# Shaping a nanobody against the pyocin activator PrtN

The starting design is a 117-residue nanobody modelled against the helices and loops of the pyocin activator protein PrtN from Moraxella.

Target sequence: MQISTQDYLFLQFGRLVISLDDVCAVYFPQLKRTQITRKAGEQGFPFPCFRLVDSQKAPYFVHVSELAKAFDKARTTVNSDHAKLHA

Starting nanobody: QVQLQESGGGLVQPGGSLRLSCAASGFPFSLLELRWYRQAPGEEREFVAFIPAIADFTNYADSVKGRFTISRDNGKNTLYLQMNSLKPEDTAVYFCVAIIRVGVYSWGQGTQVTVSS

Numbering is sequential along each chain, not by an antibody scheme. In CDR1, Leu31 and Glu33 meet target Tyr8, Glu33 also hydrogen-bonds to target Tyr27, and Arg35 bonds to the backbone of target Ala25 and Val26. CDR2 spreads across target Tyr8, Tyr27 and Phe71, while framework Phe47 covers target Pro29 and Gln30. In CDR3, Val102 pairs its backbone with target Gln12 and rests against target Phe13 and Val26.

All structures are predicted, and each outcome comes from comparing computed ratings of the interface, not from measurement.

## Step 1: F57L, I100H and V102T

Predicted affinity decreases with F57L, I100H and V102T, so the starting design remains the current lead. The variant has no reliable placement to inspect. Leucine removes the ring that lay on target Phe71, and threonine brings a hydroxyl toward nonpolar target Phe13 and Val26; either could be costly.

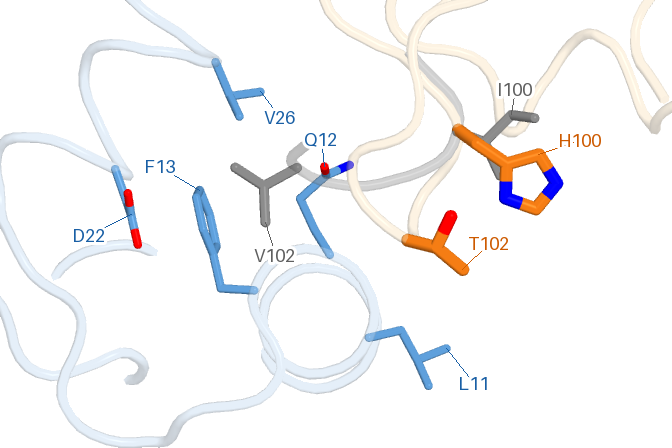
V102T and I100H are overlaid on the earlier pose near target Gln12 and Phe13, with old side chains gray, new ones orange and target residues blue. These views use one predicted model apiece and draw its polar contacts as dashes; a bond that most other predictions lack is treated as absent in the text.

## Step 2: P52L and V102Q

The P52L and V102Q variant scores below the current lead, and its position is uncertain. Pro52 lay against target Tyr27 and may also stiffen CDR2, while glutamine is probably too polar for valine's site.

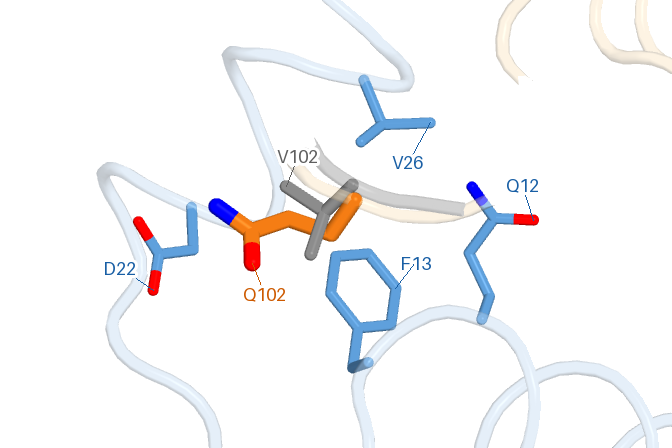
V102Q is shown with target Phe13 and Val26.

## Step 3: I54Y and V102L

With I54Y and V102L, predicted binding is stronger, and both are carried forward. Ile54 touched target Tyr8 and Leu9; Tyr54 lies across target Ile3, Thr5 and Tyr8 and hydrogen-bonds to the Ile3 backbone. The longer Leu102 keeps valine's contacts and reaches target Asp22. Binder Asn59 also gains a bond to target Gln30. Either replacement could account for the gain.

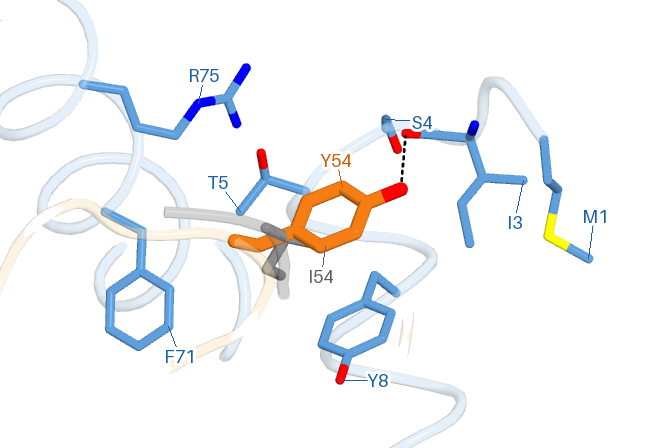
I54Y is shown with target Ile3, Thr5 and Tyr8.

## Step 4: L31A and I100F

Together, L31A and I100F are predicted to be very harmful, and no dependable pose emerges. Alanine presumably gives up leucine's packing against target Met1 and Tyr8. Phenylalanine adds bulk where Ile100 only grazed target Gln12.

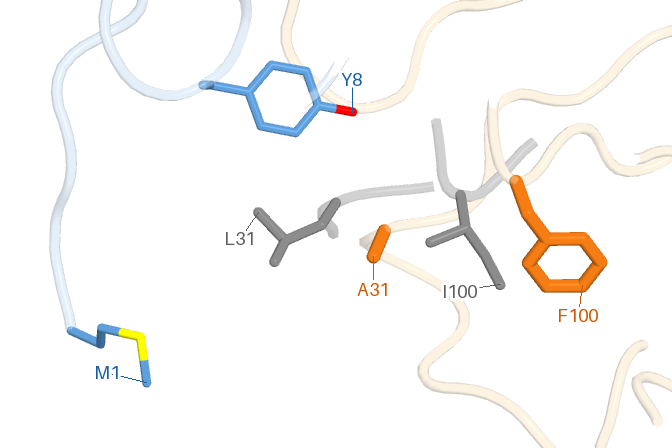
L31A and I100F are shown with target Met1 and Tyr8.

## Step 5: L31E, E33D and Y54F

Predicted affinity decreases sharply with L31E, E33D and Y54F. Glu31 keeps the backbone bond to target Tyr8 but loses leucine's packing. Phe54, lacking a hydroxyl, cannot bond to target Ile3. Asp33 and Arg101 gain hydrogen bonds to target Gln12, which apparently do not compensate.

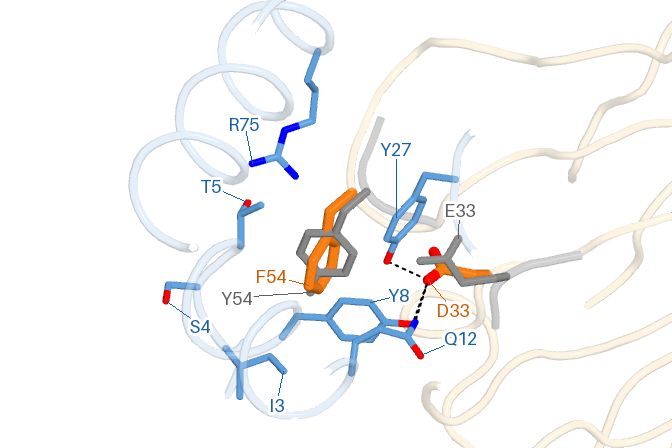
Y54F and E33D are shown with target Ile3, Tyr8, Gln12 and Tyr27.

## Step 6: Y54F, F57S and N59I

Combining Y54F, F57S and N59I scores far below the current lead and leaves the pose unresolved. Each removes a plausibly useful group: the hydroxyl bonded to target Ile3, the ring against target Tyr27 and Phe71, and the amide beside target Tyr27 and Gln30.

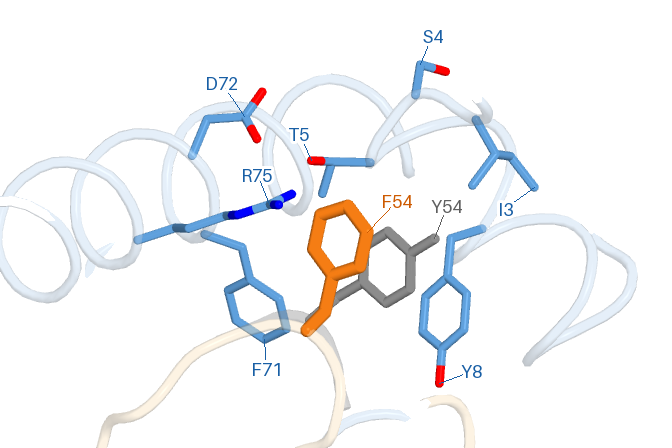
Y54F is shown with target Ile3, Thr5 and Tyr8.

## Step 7: Y54S and R101Y

Predicted binding is much weaker with Y54S and R101Y. No trustworthy complex results, but serine is probably too short to cover target Ile3, Thr5 and Tyr8 as tyrosine did. The effect of replacing Arg101, which leaned on target Gln12, cannot be separated.

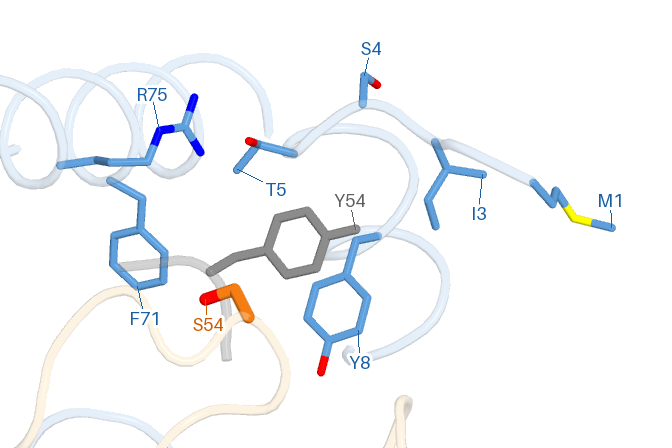
Y54S is shown with target Ile3, Thr5 and Tyr8.

## Step 8: A55S and L102F

A55S and L102F greatly decrease predicted affinity, and the nanobody cannot be placed with confidence. Serine adds polarity beside target Phe71, while a rigid ring may not fit where leucine met target Phe13, Asp22 and Val26.

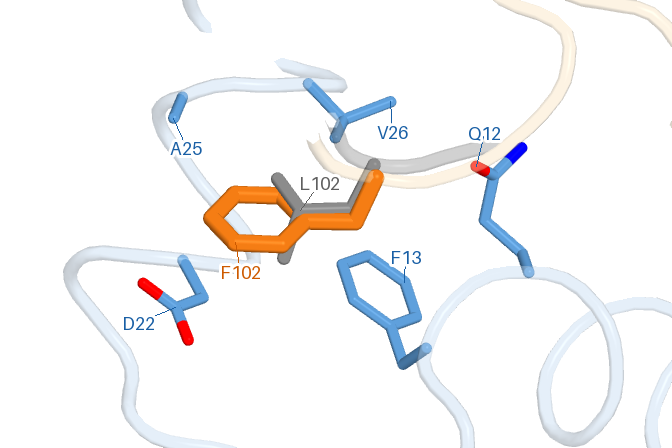
L102F is shown with target Phe13, Asp22 and Val26.

## Step 9: F57W, N59A and L102N

The variant carrying F57W, N59A and L102N scores below the current lead. Trp57 stays on target Phe71, trading target Tyr27 for Phe28 and Ala74. Ala59 loses the hydrogen bonds to target Tyr27 and Gln30. Asn102 keeps its backbone bonds but leaves target Asp22 and sets an amide against nonpolar side chains. The changes at 59 and 102 are plausible costs.

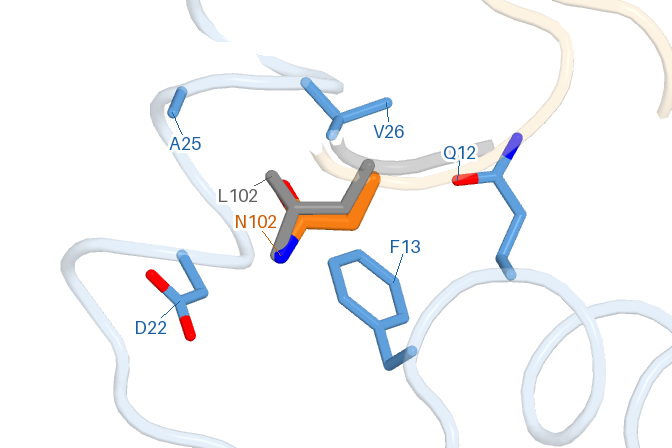
L102N is shown with target Gln12, Phe13 and Val26.

## Step 10: F50W and Y54W

F50W with Y54W makes predicted binding far weaker, with no credible pose. Phe50 sat against target Val26, Tyr27 and Pro29, and Tyr54 against the target's N-terminal segment. A larger ring might crowd either site, and this step cannot tell which.

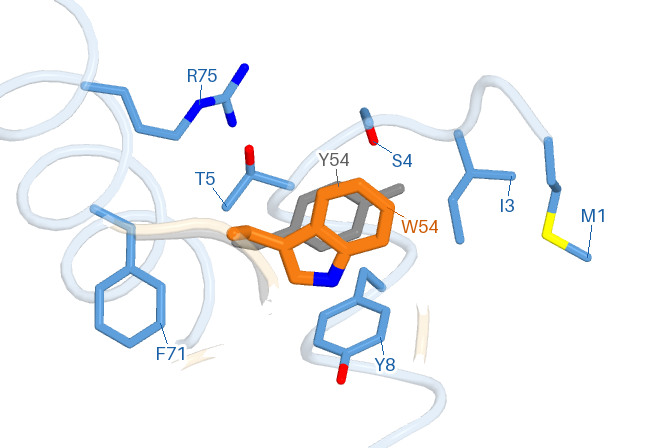
Y54W is overlaid on the earlier pose near target Ile3, Thr5 and Tyr8.

## Step 11: E33N, Y54W and I100V

Predicted affinity increases with E33N, Y54W and I100V, and this variant becomes the current lead. Trp54 exchanges the bond to target Ile3 for one to Thr5 and reaches target Arg75. Asn33 gives up bonds to target Tyr8 and Tyr27 and bonds to target Gln12. The Val100 backbone also gains a bond to Gln12, as Leu102 loses one.

Since tryptophan can fit at 54, F50W becomes the likelier problem in step 10, although the surrounding residues differ.

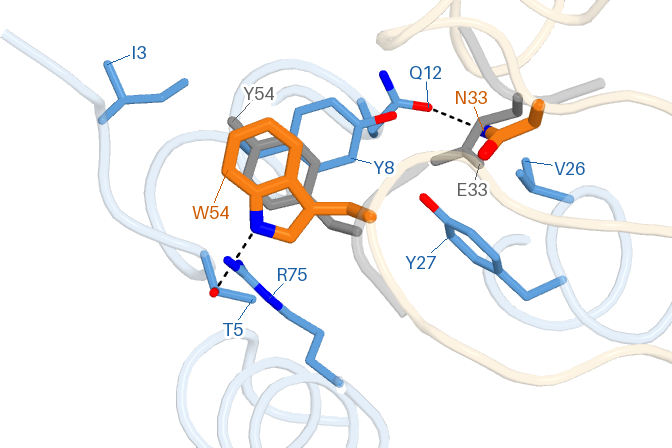
Y54W and E33N are shown with target Thr5, Gln12, Tyr27 and Arg75.

## Step 12: P52T and L102I

The pair P52T and L102I is predicted to be strongly harmful. Both residues keep their partners, so local contacts do not explain it. Elsewhere, Trp54 shifts from target Ile3 to Phe71, Ala55 leaves target Phe71, and Asp56 loses a backbone bond with target Ala74. Removing proline may have reshaped CDR2.

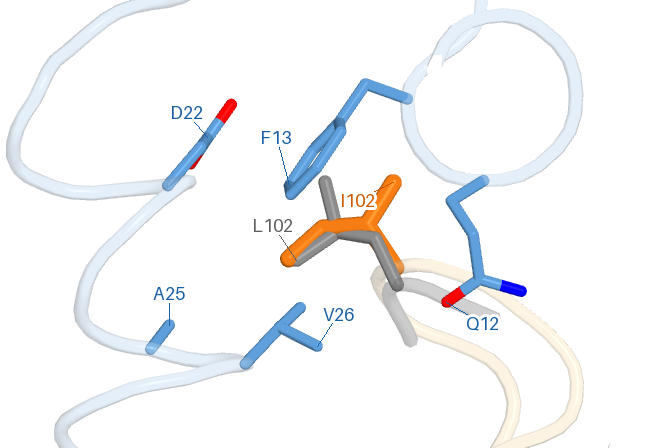
L102I is shown with target Phe13, Asp22 and Val26.

## Step 13: F50M and W54Y

With F50M and W54Y, the design scores above the current lead and takes its place. Flexible Met50 touches target Tyr27 and Pro29, as phenylalanine did. Tyr54 restores the bond to the target Ile3 backbone, and binder Ala53 now meets target Tyr8. The loop may sit more snugly, though neither replacement can be credited alone.

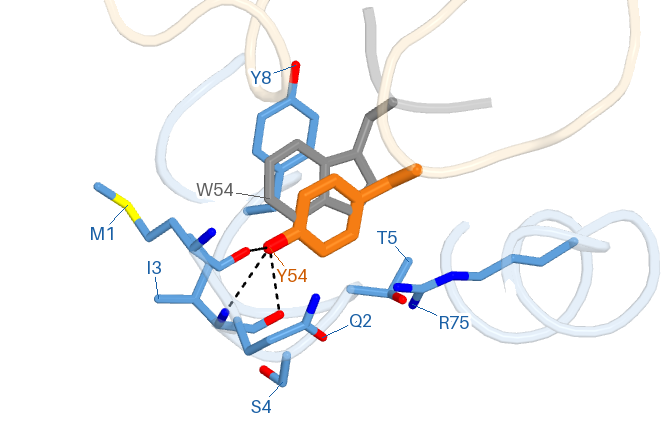
W54Y is shown with target Ile3, Thr5 and Tyr8.

## Step 14: R35H and P52L

R35H and P52L lower predicted affinity steeply and leave the binding mode uncertain. Histidine probably cannot match arginine's reach to the backbone of target Ala25 and Val26, near a helix end where carbonyls are available. The proline against target Tyr27 is also lost again.

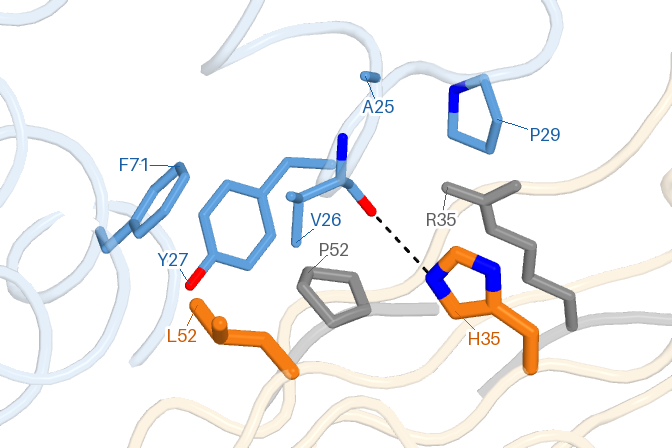
R35H and P52L are shown with target Ala25, Val26 and Tyr27.

## Step 15: Y54F, D56S and R101A

Predicted binding is much weaker after Y54F, D56S and R101A. Phe54 loses target Ile3 altogether. Asp56 hydrogen-bonded to target Ala74 and Thr76, whereas Ser56 merely touches target Arg75 and Val78. Ala101 still meets target Gln12, but binder Ala53, Ala55 and Val100 lose contacts, suggesting a wider loosening.

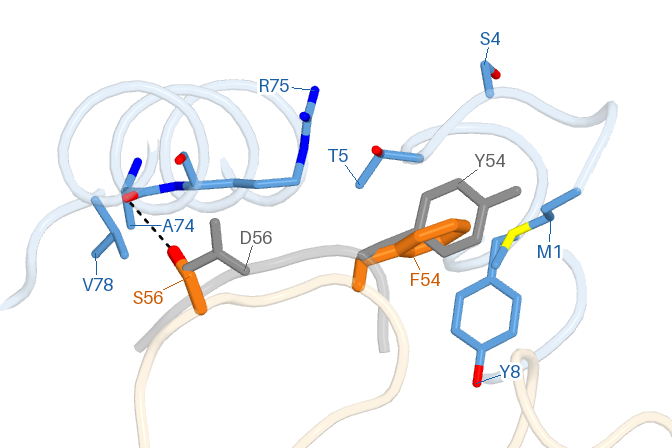
Y54F and D56S are shown with target Tyr8, Ala74 and Arg75.

## Step 16: M50L, Y54W and D56H

The combination of M50L, Y54W and D56H scores below the current lead. Leu50 keeps methionine's partners, and Trp54 touches more of the target while bonding to its Thr5 instead of Ile3. His56 bonds to the target Arg75 backbone but abandons target Ala74 and Thr76. Binder Ala53 leaves target Tyr8, and Asn59 loses its bond to target Gln30. Broader packing apparently does not repay these losses.

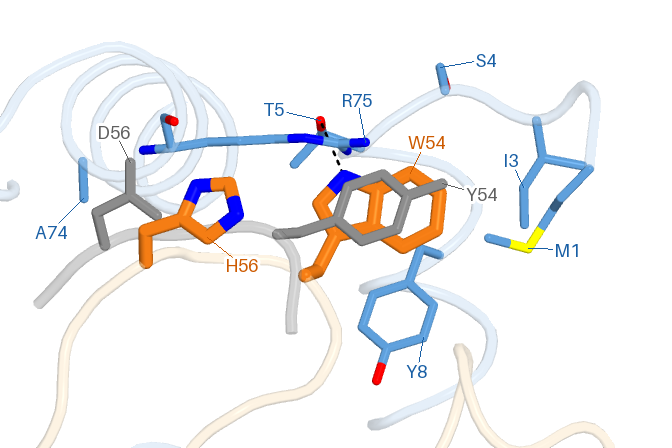
Y54W and D56H are shown with target Thr5, Ala74 and Arg75.

## The resulting design

The best design comes from step 13 and scores far above the start, with a confidently predicted interface. It carries E33N, F50M, I54Y, I100V and V102L.

Final nanobody: QVQLQESGGGLVQPGGSLRLSCAASGFPFSLLNLRWYRQAPGEEREFVAMIPAYADFTNYADSVKGRFTISRDNGKNTLYLQMNSLKPEDTAVYFCVAIVRLGVYSWGQGTQVTVSS

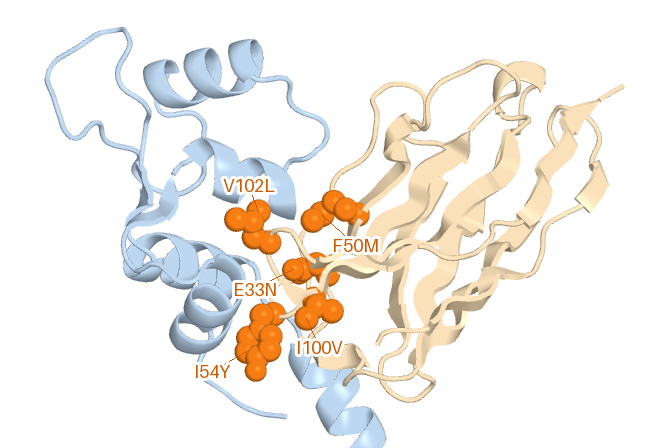
The final complex shows the target in pale blue and the binder in pale orange, with changed side chains as orange spheres.

## What PrtN wants from a binder

No replacement is tested alone, so these preferences are inferences. At binder position 54, the predictions favor an aromatic hydrogen-bond donor against target Ile3, Thr5 and Tyr8: tyrosine, or tryptophan in some settings. At 102 they favor leucine over target Phe13 and Val26, with its backbone, the Val100 backbone and Asn33 bonding to target Gln12.

Around these, they favor nonpolar Leu31, Met50, Pro52, Ala55 and Phe57 against the target's aromatic rings, and polar Arg35, Asp56 and Asn59 bonding to its backbone. They weigh against phenylalanine or serine at 54, polar or aromatic side chains at 102, tryptophan at 50, and giving up Leu31, Pro52 or those polar anchors.